Student: The target is an Hpt domain from Eubacterium, and the site is a mostly helical surface where greasy side chains lie among charged ones. How does a nanobody cover the first kind while satisfying the second?

The target: MDSRYGMLKDVGIDIIELTDNMGFDDKMIEYVFKAFLKDENFEKLCKSIECKDYETAFFAAHTLKGVLSNLAIKNLQLICSDIVEKLRHKDYDNIDCEFKEFCNMYNEIRDTIMEVYDE

The starting nanobody: QVQLQESGGGLVQAGGSLRLSCAASGSTSGIRFAGWYRQAPGKEREFVAGIYRDRPTDYADSVKGRFTISRDNAKNTVYLQMNSLKPEDTAVYYCAVLVIPYDEEYNLILGVSAYWGQGTQVTVSS

Structure prediction before any mutation:
Amino acid sequence: MDSRYGMLKDVGIDIIELTDNMGFDDKMIEYVFKAFLKDENFEKLCKSIECKDYETAFFAAHTLKGVLSNLAIKNLQLICSDIVEKLRHKDYDNIDCEFKEFCNMYNEIRDTIMEVYDE
Amino acid sequence: QVQLQESGGGLVQAGGSLRLSCAASGSTSGIRFAGWYRQAPGKEREFVAGIYRDRPTDYADSVKGRFTISRDNAKNTVYLQMNSLKPEDTAVYYCAVLVIPYDEEYNLILGVSAYWGQGTQVTVSS
């Protein structure tokens, strides 16, 4: 197993899910994570929460949950799913602390992916 | 949702040429990356060549200058032109694709999936 996969595993990416269940090889994994670095749903979510545009926030969070699931980023997906449910039920007063945690984990995962694949 | 069928393998003498084809059927409009891979007996599967949309992206060092990957979108087919073949090129060759069903203005990777063909045997005799 590639040493780069050790770094990805450490931030909560399920490499075995990607390779054994989803059929991705090393080149495909590289492509999809480089594409993830260009995904705009995190920025949309942050901006919409800041502006209290919770309808846009729900759409961005729901889409991002699917993206995280497709890339087996399981720890971040769990937090994202909880944020989606709070937005779905209009529980807006209870989002800020969890959203801060989500942002911290997202940035750590993004920075790790950049270190592994972006030169 | 996508089925891949490789063809064009066979027995060829060293120095010869073969052209492999990978015909895709099903929901083919979302195919973004396509690649050729090979597995020799007792060895791990290895990457050979890749193409993203219409642009070749990479070749294994062992095949650079001898192999060319290309794609015909009208036929939904990916090709591997193999020239100057060596006995070391003997392997089962597999086609694989990465499909993104939503690739509009958002560069979204939602629904990304991988599909693999069943393989075609290439045997290079000395």

Tutor: Every structure and outcome here is a computed prediction, with no assay behind it. Numbering is sequential along each chain, not an antibody scheme. At the start, the binder's CDR3 lies against target residues including Phe24, Met28, Phe36 and Val67, while its framework and CDR2 meet the target's Asp25 and Lys27. We compare each candidate with the reference, the best design so far.

Student: Is L98F an upgrade over the starting design?

Tutor: No, it's a large predicted downgrade. Leu98 in CDR3 nestles against the target's Phe24, Met28 and Val32. With phenylalanine, no reliable pose emerges, so crowding by the rigid ring is only an inference.

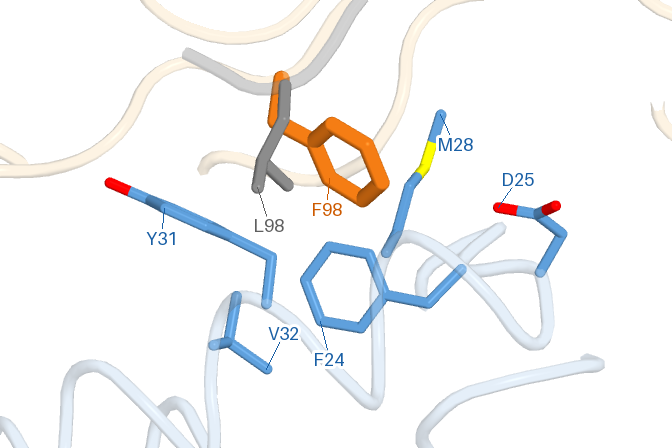
L98F is overlaid on the earlier pose, with the old side chain gray, the new one orange, and target residues including Phe24, Met28 and Val32 blue. The close-ups each come from a single predicted structure, whose polar contacts are dashed; the discussion ignores those that don't recur across predictions.

Student: Which binds more tightly, the F33Y candidate or the reference?

Tutor: The candidate is predicted to, and it becomes the reference. This CDR1 position rests on the target's Met28 with either ring, so the contacts don't explain what the hydroxyl adds.

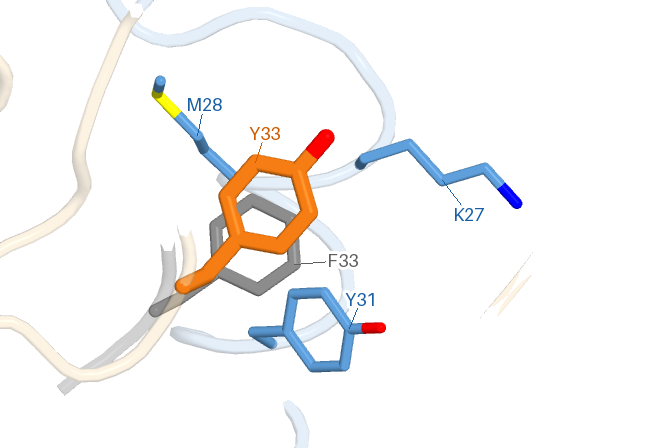
F33Y is shown beside the target's Lys27, Met28 and Tyr31.

Student: Tell me whether L98Y improves affinity.

Tutor: No, predicted affinity drops sharply. The binder's Leu98 now touches the target's Phe24, Met28, Tyr31 and Val32, whereas the tyrosine candidate cannot be placed with confidence. Both aromatic replacements fare badly, suggesting a space sized for leucine.

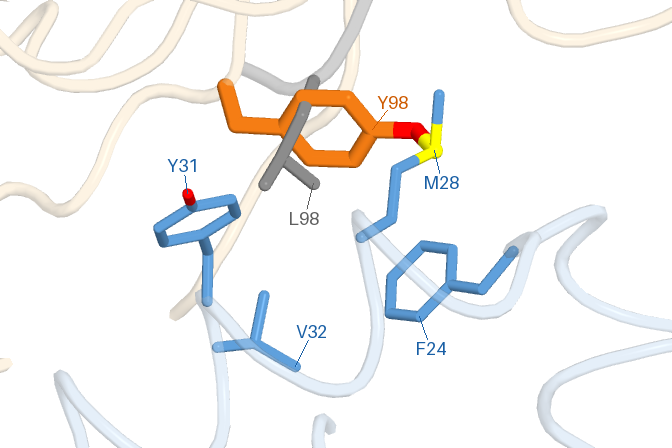
L98Y is shown with the target's Phe24, Met28, Tyr31 and Val32.

Student: Can Y33R out-bind the reference?

Tutor: No, it's expected to fall far short. The binder's Tyr33 leans on the target's Met28, and arginine leaves the pose uncertain. A flexible, charged chain is probably a poor substitute for a ring against methionine.

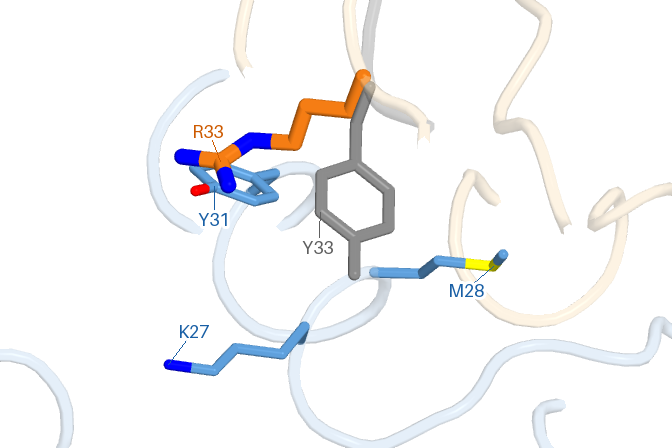
Y33R is overlaid on the earlier pose near the target's Lys27, Met28 and Tyr31.

Student: Before I order A114G, does it hurt binding?

Tutor: Yes, predicted binding suffers badly. Ala114 in CDR3 sits against the target's Phe24 and Met28, while glycine only grazes them and Met22. The binder's Asn107 also leaves the target's Lys38. Removing the methyl may both open a gap and loosen the loop.

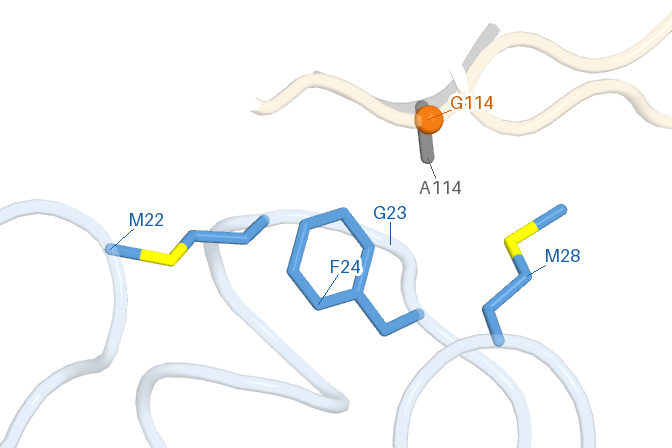
A114G is shown with the target's Met22, Gly23, Phe24 and Met28.

Student: Is L108V an upgrade?

Tutor: Yes, it's a predicted upgrade, and it joins F33Y in the reference. Leu108 in CDR3 merely brushes the target's Asp39, Asn41 and Thr63, but valine settles against Glu40 and Asn41. Backbone hydrogen bonds appear from the binder's Asn107 and Ile109 to the target's Glu40 and Asp39, respectively, although the binder's Leu110 eases off the target's Gly66 and Val67. The shorter, branched side chain seems to reseat the loop.

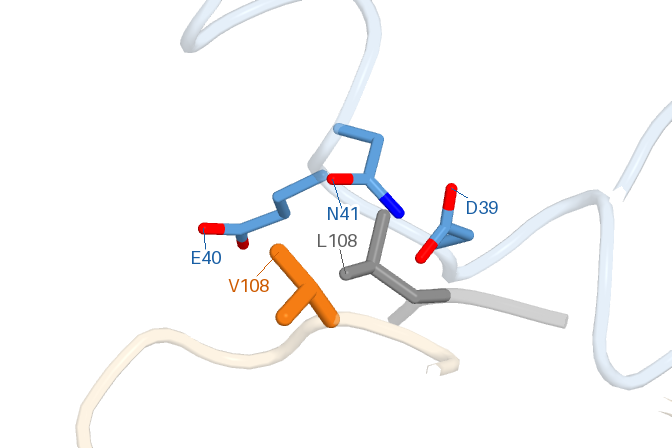
L108V is shown by the target's Asp39, Glu40 and Asn41, with the old binder overlaid on the new pose.

Student: Which holds the target more tightly, L110Q or the reference?

Tutor: The reference, by a wide computed margin. Either side chain at this CDR3 position only skims the target's Thr63 and Val67. However, the binder's Asn107 loses its packing and backbone hydrogen bond with the target's Glu40, so the cost may come through loop shape.

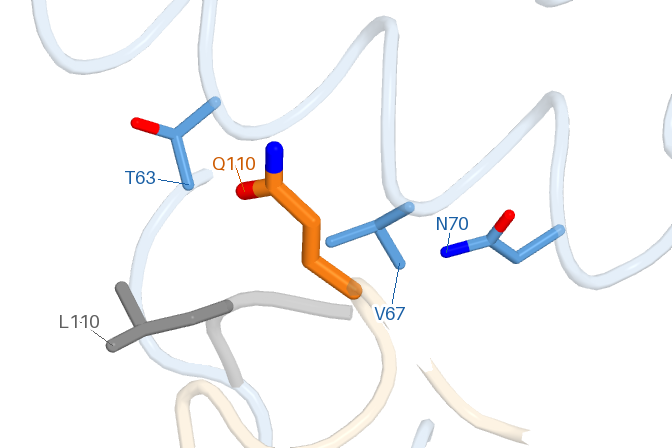
L110Q is shown with the target's Thr63, Val67 and Asn70.

Student: Does D58R improve affinity?

Tutor: No, modelled affinity drops steeply. Asp58 in CDR2 forms a salt bridge with the target's Lys27. Arginine instead lies on the target's Thr19, Gly23 and Phe24, hydrogen bonding to the Thr19 backbone. The pose shifts, and despite new hydrogen bonds from CDR1, framework Tyr37 loses its hold on the target's Asp25. Reversing the charge probably removes an anchor.

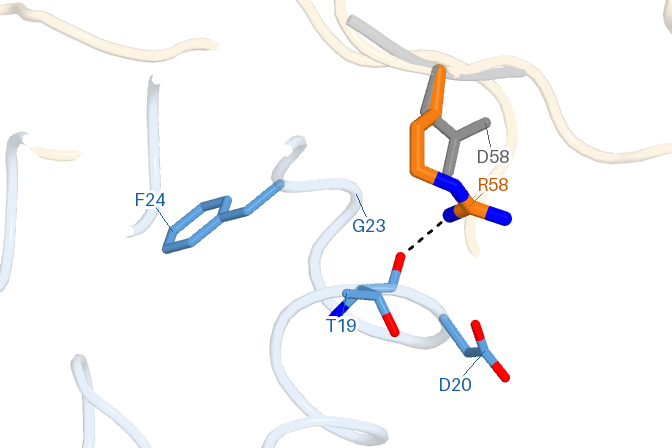
D58R is shown by the target's Thr19, Asp20, Gly23 and Phe24, with the old binder overlaid on the new pose.

Student: Can A96L out-bind the reference?

Tutor: No, the prediction puts it far behind. Ala96, at the base of CDR3, hardly reaches the target's Met28, and leucine gives no trustworthy pose. Perhaps there is no room for the extra bulk, however light the original contact.

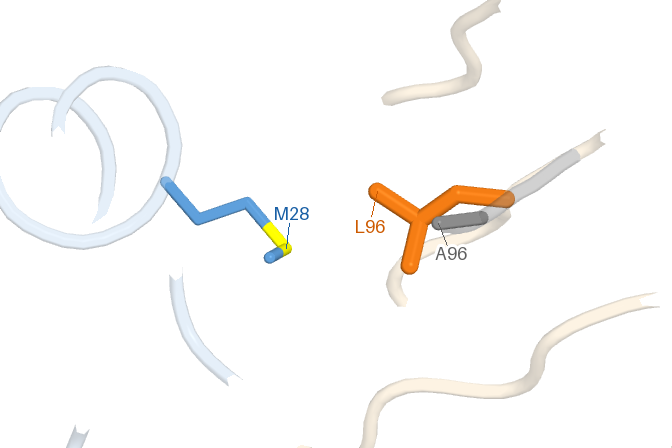
A96L is shown near the target's Met28.

Student: Would V108K hurt binding?

Tutor: Yes, computed binding suffers greatly. The binder's Val108 contacts the target's Glu40 and Asn41, while lysine keeps only Asn41. No salt bridge appears despite the acidic neighbours, so opposite charges nearby don't guarantee a pairing.

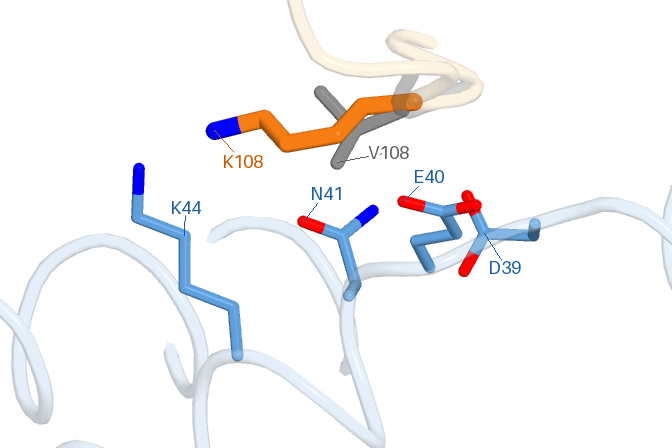
V108K is shown with the target's Asp39, Glu40, Asn41 and Lys44.

Student: Is Y33M an upgrade?

Tutor: No, it's a major predicted downgrade. In the current reference, the binder's Tyr33 spans the target's Met28 and Tyr31. Methionine keeps only Tyr31, which the binder's Arg32 and Ile100 now touch too. Being greasy apparently isn't enough to replace the ring.

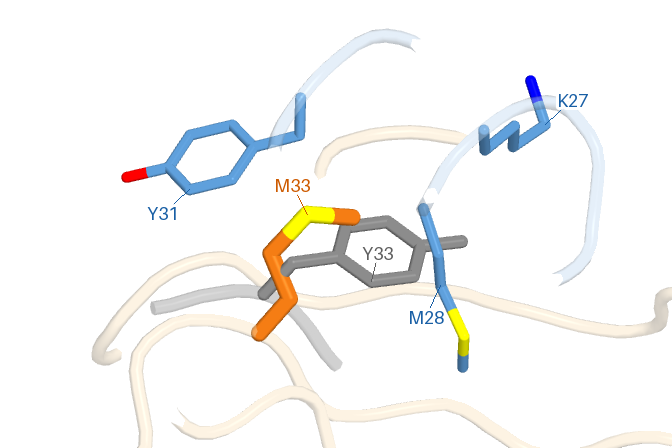
Y33M is shown beside the target's Lys27, Met28 and Tyr31.

Student: Between N107D and the reference, which binds more tightly?

Tutor: The reference is predicted to, by far. Asn107 in CDR3 rests on the target's Glu40 and pairs with its backbone, whereas aspartate makes no lasting contact. The binder's Val108 also loses its packing. Repulsion from the target's Asp39 and Glu40 is a plausible cause.

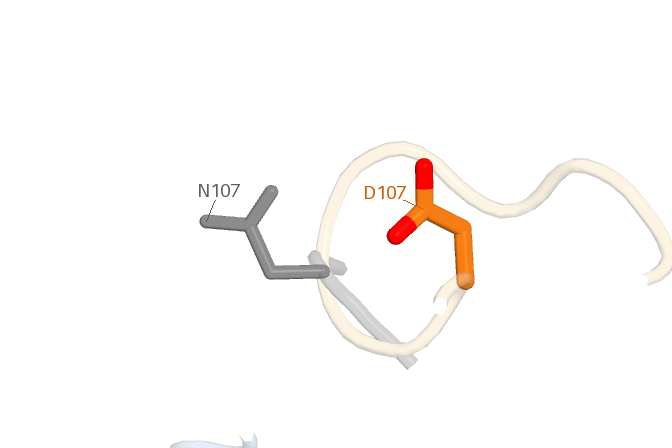
N107D is shown with the old binder overlaid on the new pose and no target residue near enough to draw.

Student: Does affinity improve with Y33H?

Tutor: No, expected affinity drops a long way. Histidine keeps the target's Met28 but lets go of Tyr31. The binder's Arg32 and Asp54 pick up that tyrosine, while its Arg55 comes near the target's Lys34, a like charge. The smaller, more polar ring may cover this patch poorly.

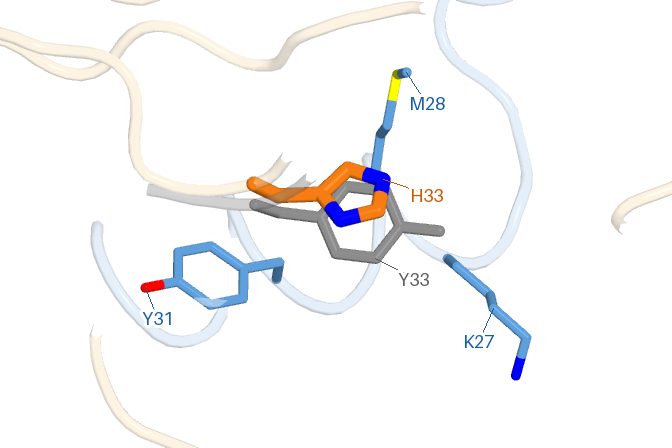
Y33H is shown beside the target's Lys27, Met28 and Tyr31.

Student: Can Y33W out-bind the reference?

Tutor: No, it's predicted to fall short, though less severely than histidine. Tryptophan retains the target's Met28 and Tyr31 and adds Lys27, so lost contacts don't explain this. The larger ring may simply fit less comfortably.

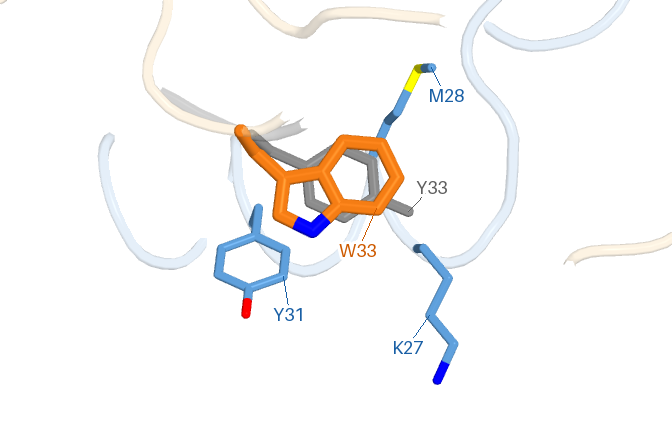
Y33W is shown beside the target's Lys27, Met28 and Tyr31.

Student: Before I put I109M on the order sheet, does it hurt binding?

Tutor: No, it's predicted to help, and the change is kept. Ile109 in CDR3 touches the target's Ala35, Asp39 and Val67. Methionine trades Ala35 for Phe36 and preserves the backbone hydrogen bonds to Asp39 and Asn41. Its unbranched chain may reach the ring more easily. Elsewhere, the target's Tyr31 passes from the binder's Tyr33 to its Arg32 and Asp54, and the binder's Asn107 loses its backbone pairing with the target's Glu40, so the gain may not be purely local.

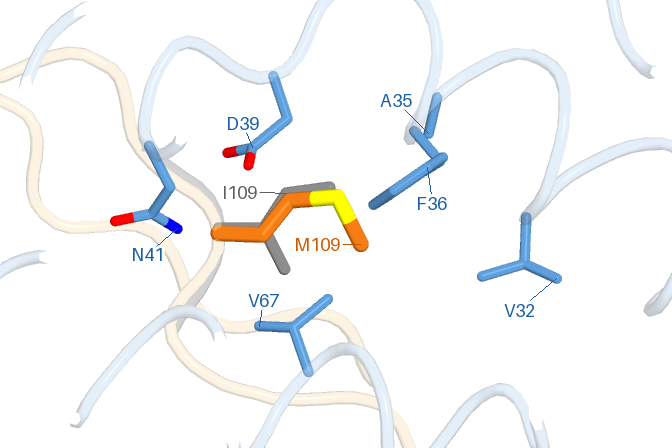
I109M is shown with target residues including Ala35, Phe36, Asp39 and Val67.

Student: Which design is best overall?

Tutor: The one carrying F33Y, L108V and I109M. It is predicted to bind far better than the start, with a confidently modelled interface.

Its sequence: QVQLQESGGGLVQAGGSLRLSCAASGSTSGIRYAGWYRQAPGKEREFVAGIYRDRPTDYADSVKGRFTISRDNAKNTVYLQMNSLKPEDTAVYYCAVLVIPYDEEYNVMLGVSAYWGQGTQVTVSS

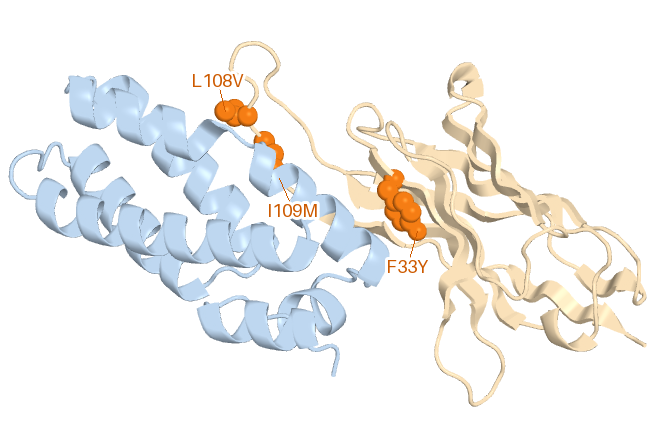
The final complex has the target pale blue, the binder pale orange, and the side chains from F33Y, L108V and I109M as orange spheres.

Student: So what does this target want from a binder?

Tutor: The predictions favor closely fitted nonpolar side chains over the target's Phe24 and Met28: leucine at binder position 98 and alanine at 114, with tyrosine preferred at 33. Further along, they favor compact Val108 and flexible Met109 against the target's stretch from Phe36 to Asn41, supported by backbone hydrogen bonds. At the polar edge, they keep the binder's Asp58 paired with the target's Lys27, and the binder's Tyr37 with the target's Asp25.

On the binder, they disfavor aromatic rings at 98, extra bulk at 96, glycine at 114, positive charge at 58 or 108, negative charge at 107 and glutamine at 110. At 33, arginine, methionine and histidine carry a heavy predicted cost, and tryptophan a smaller one.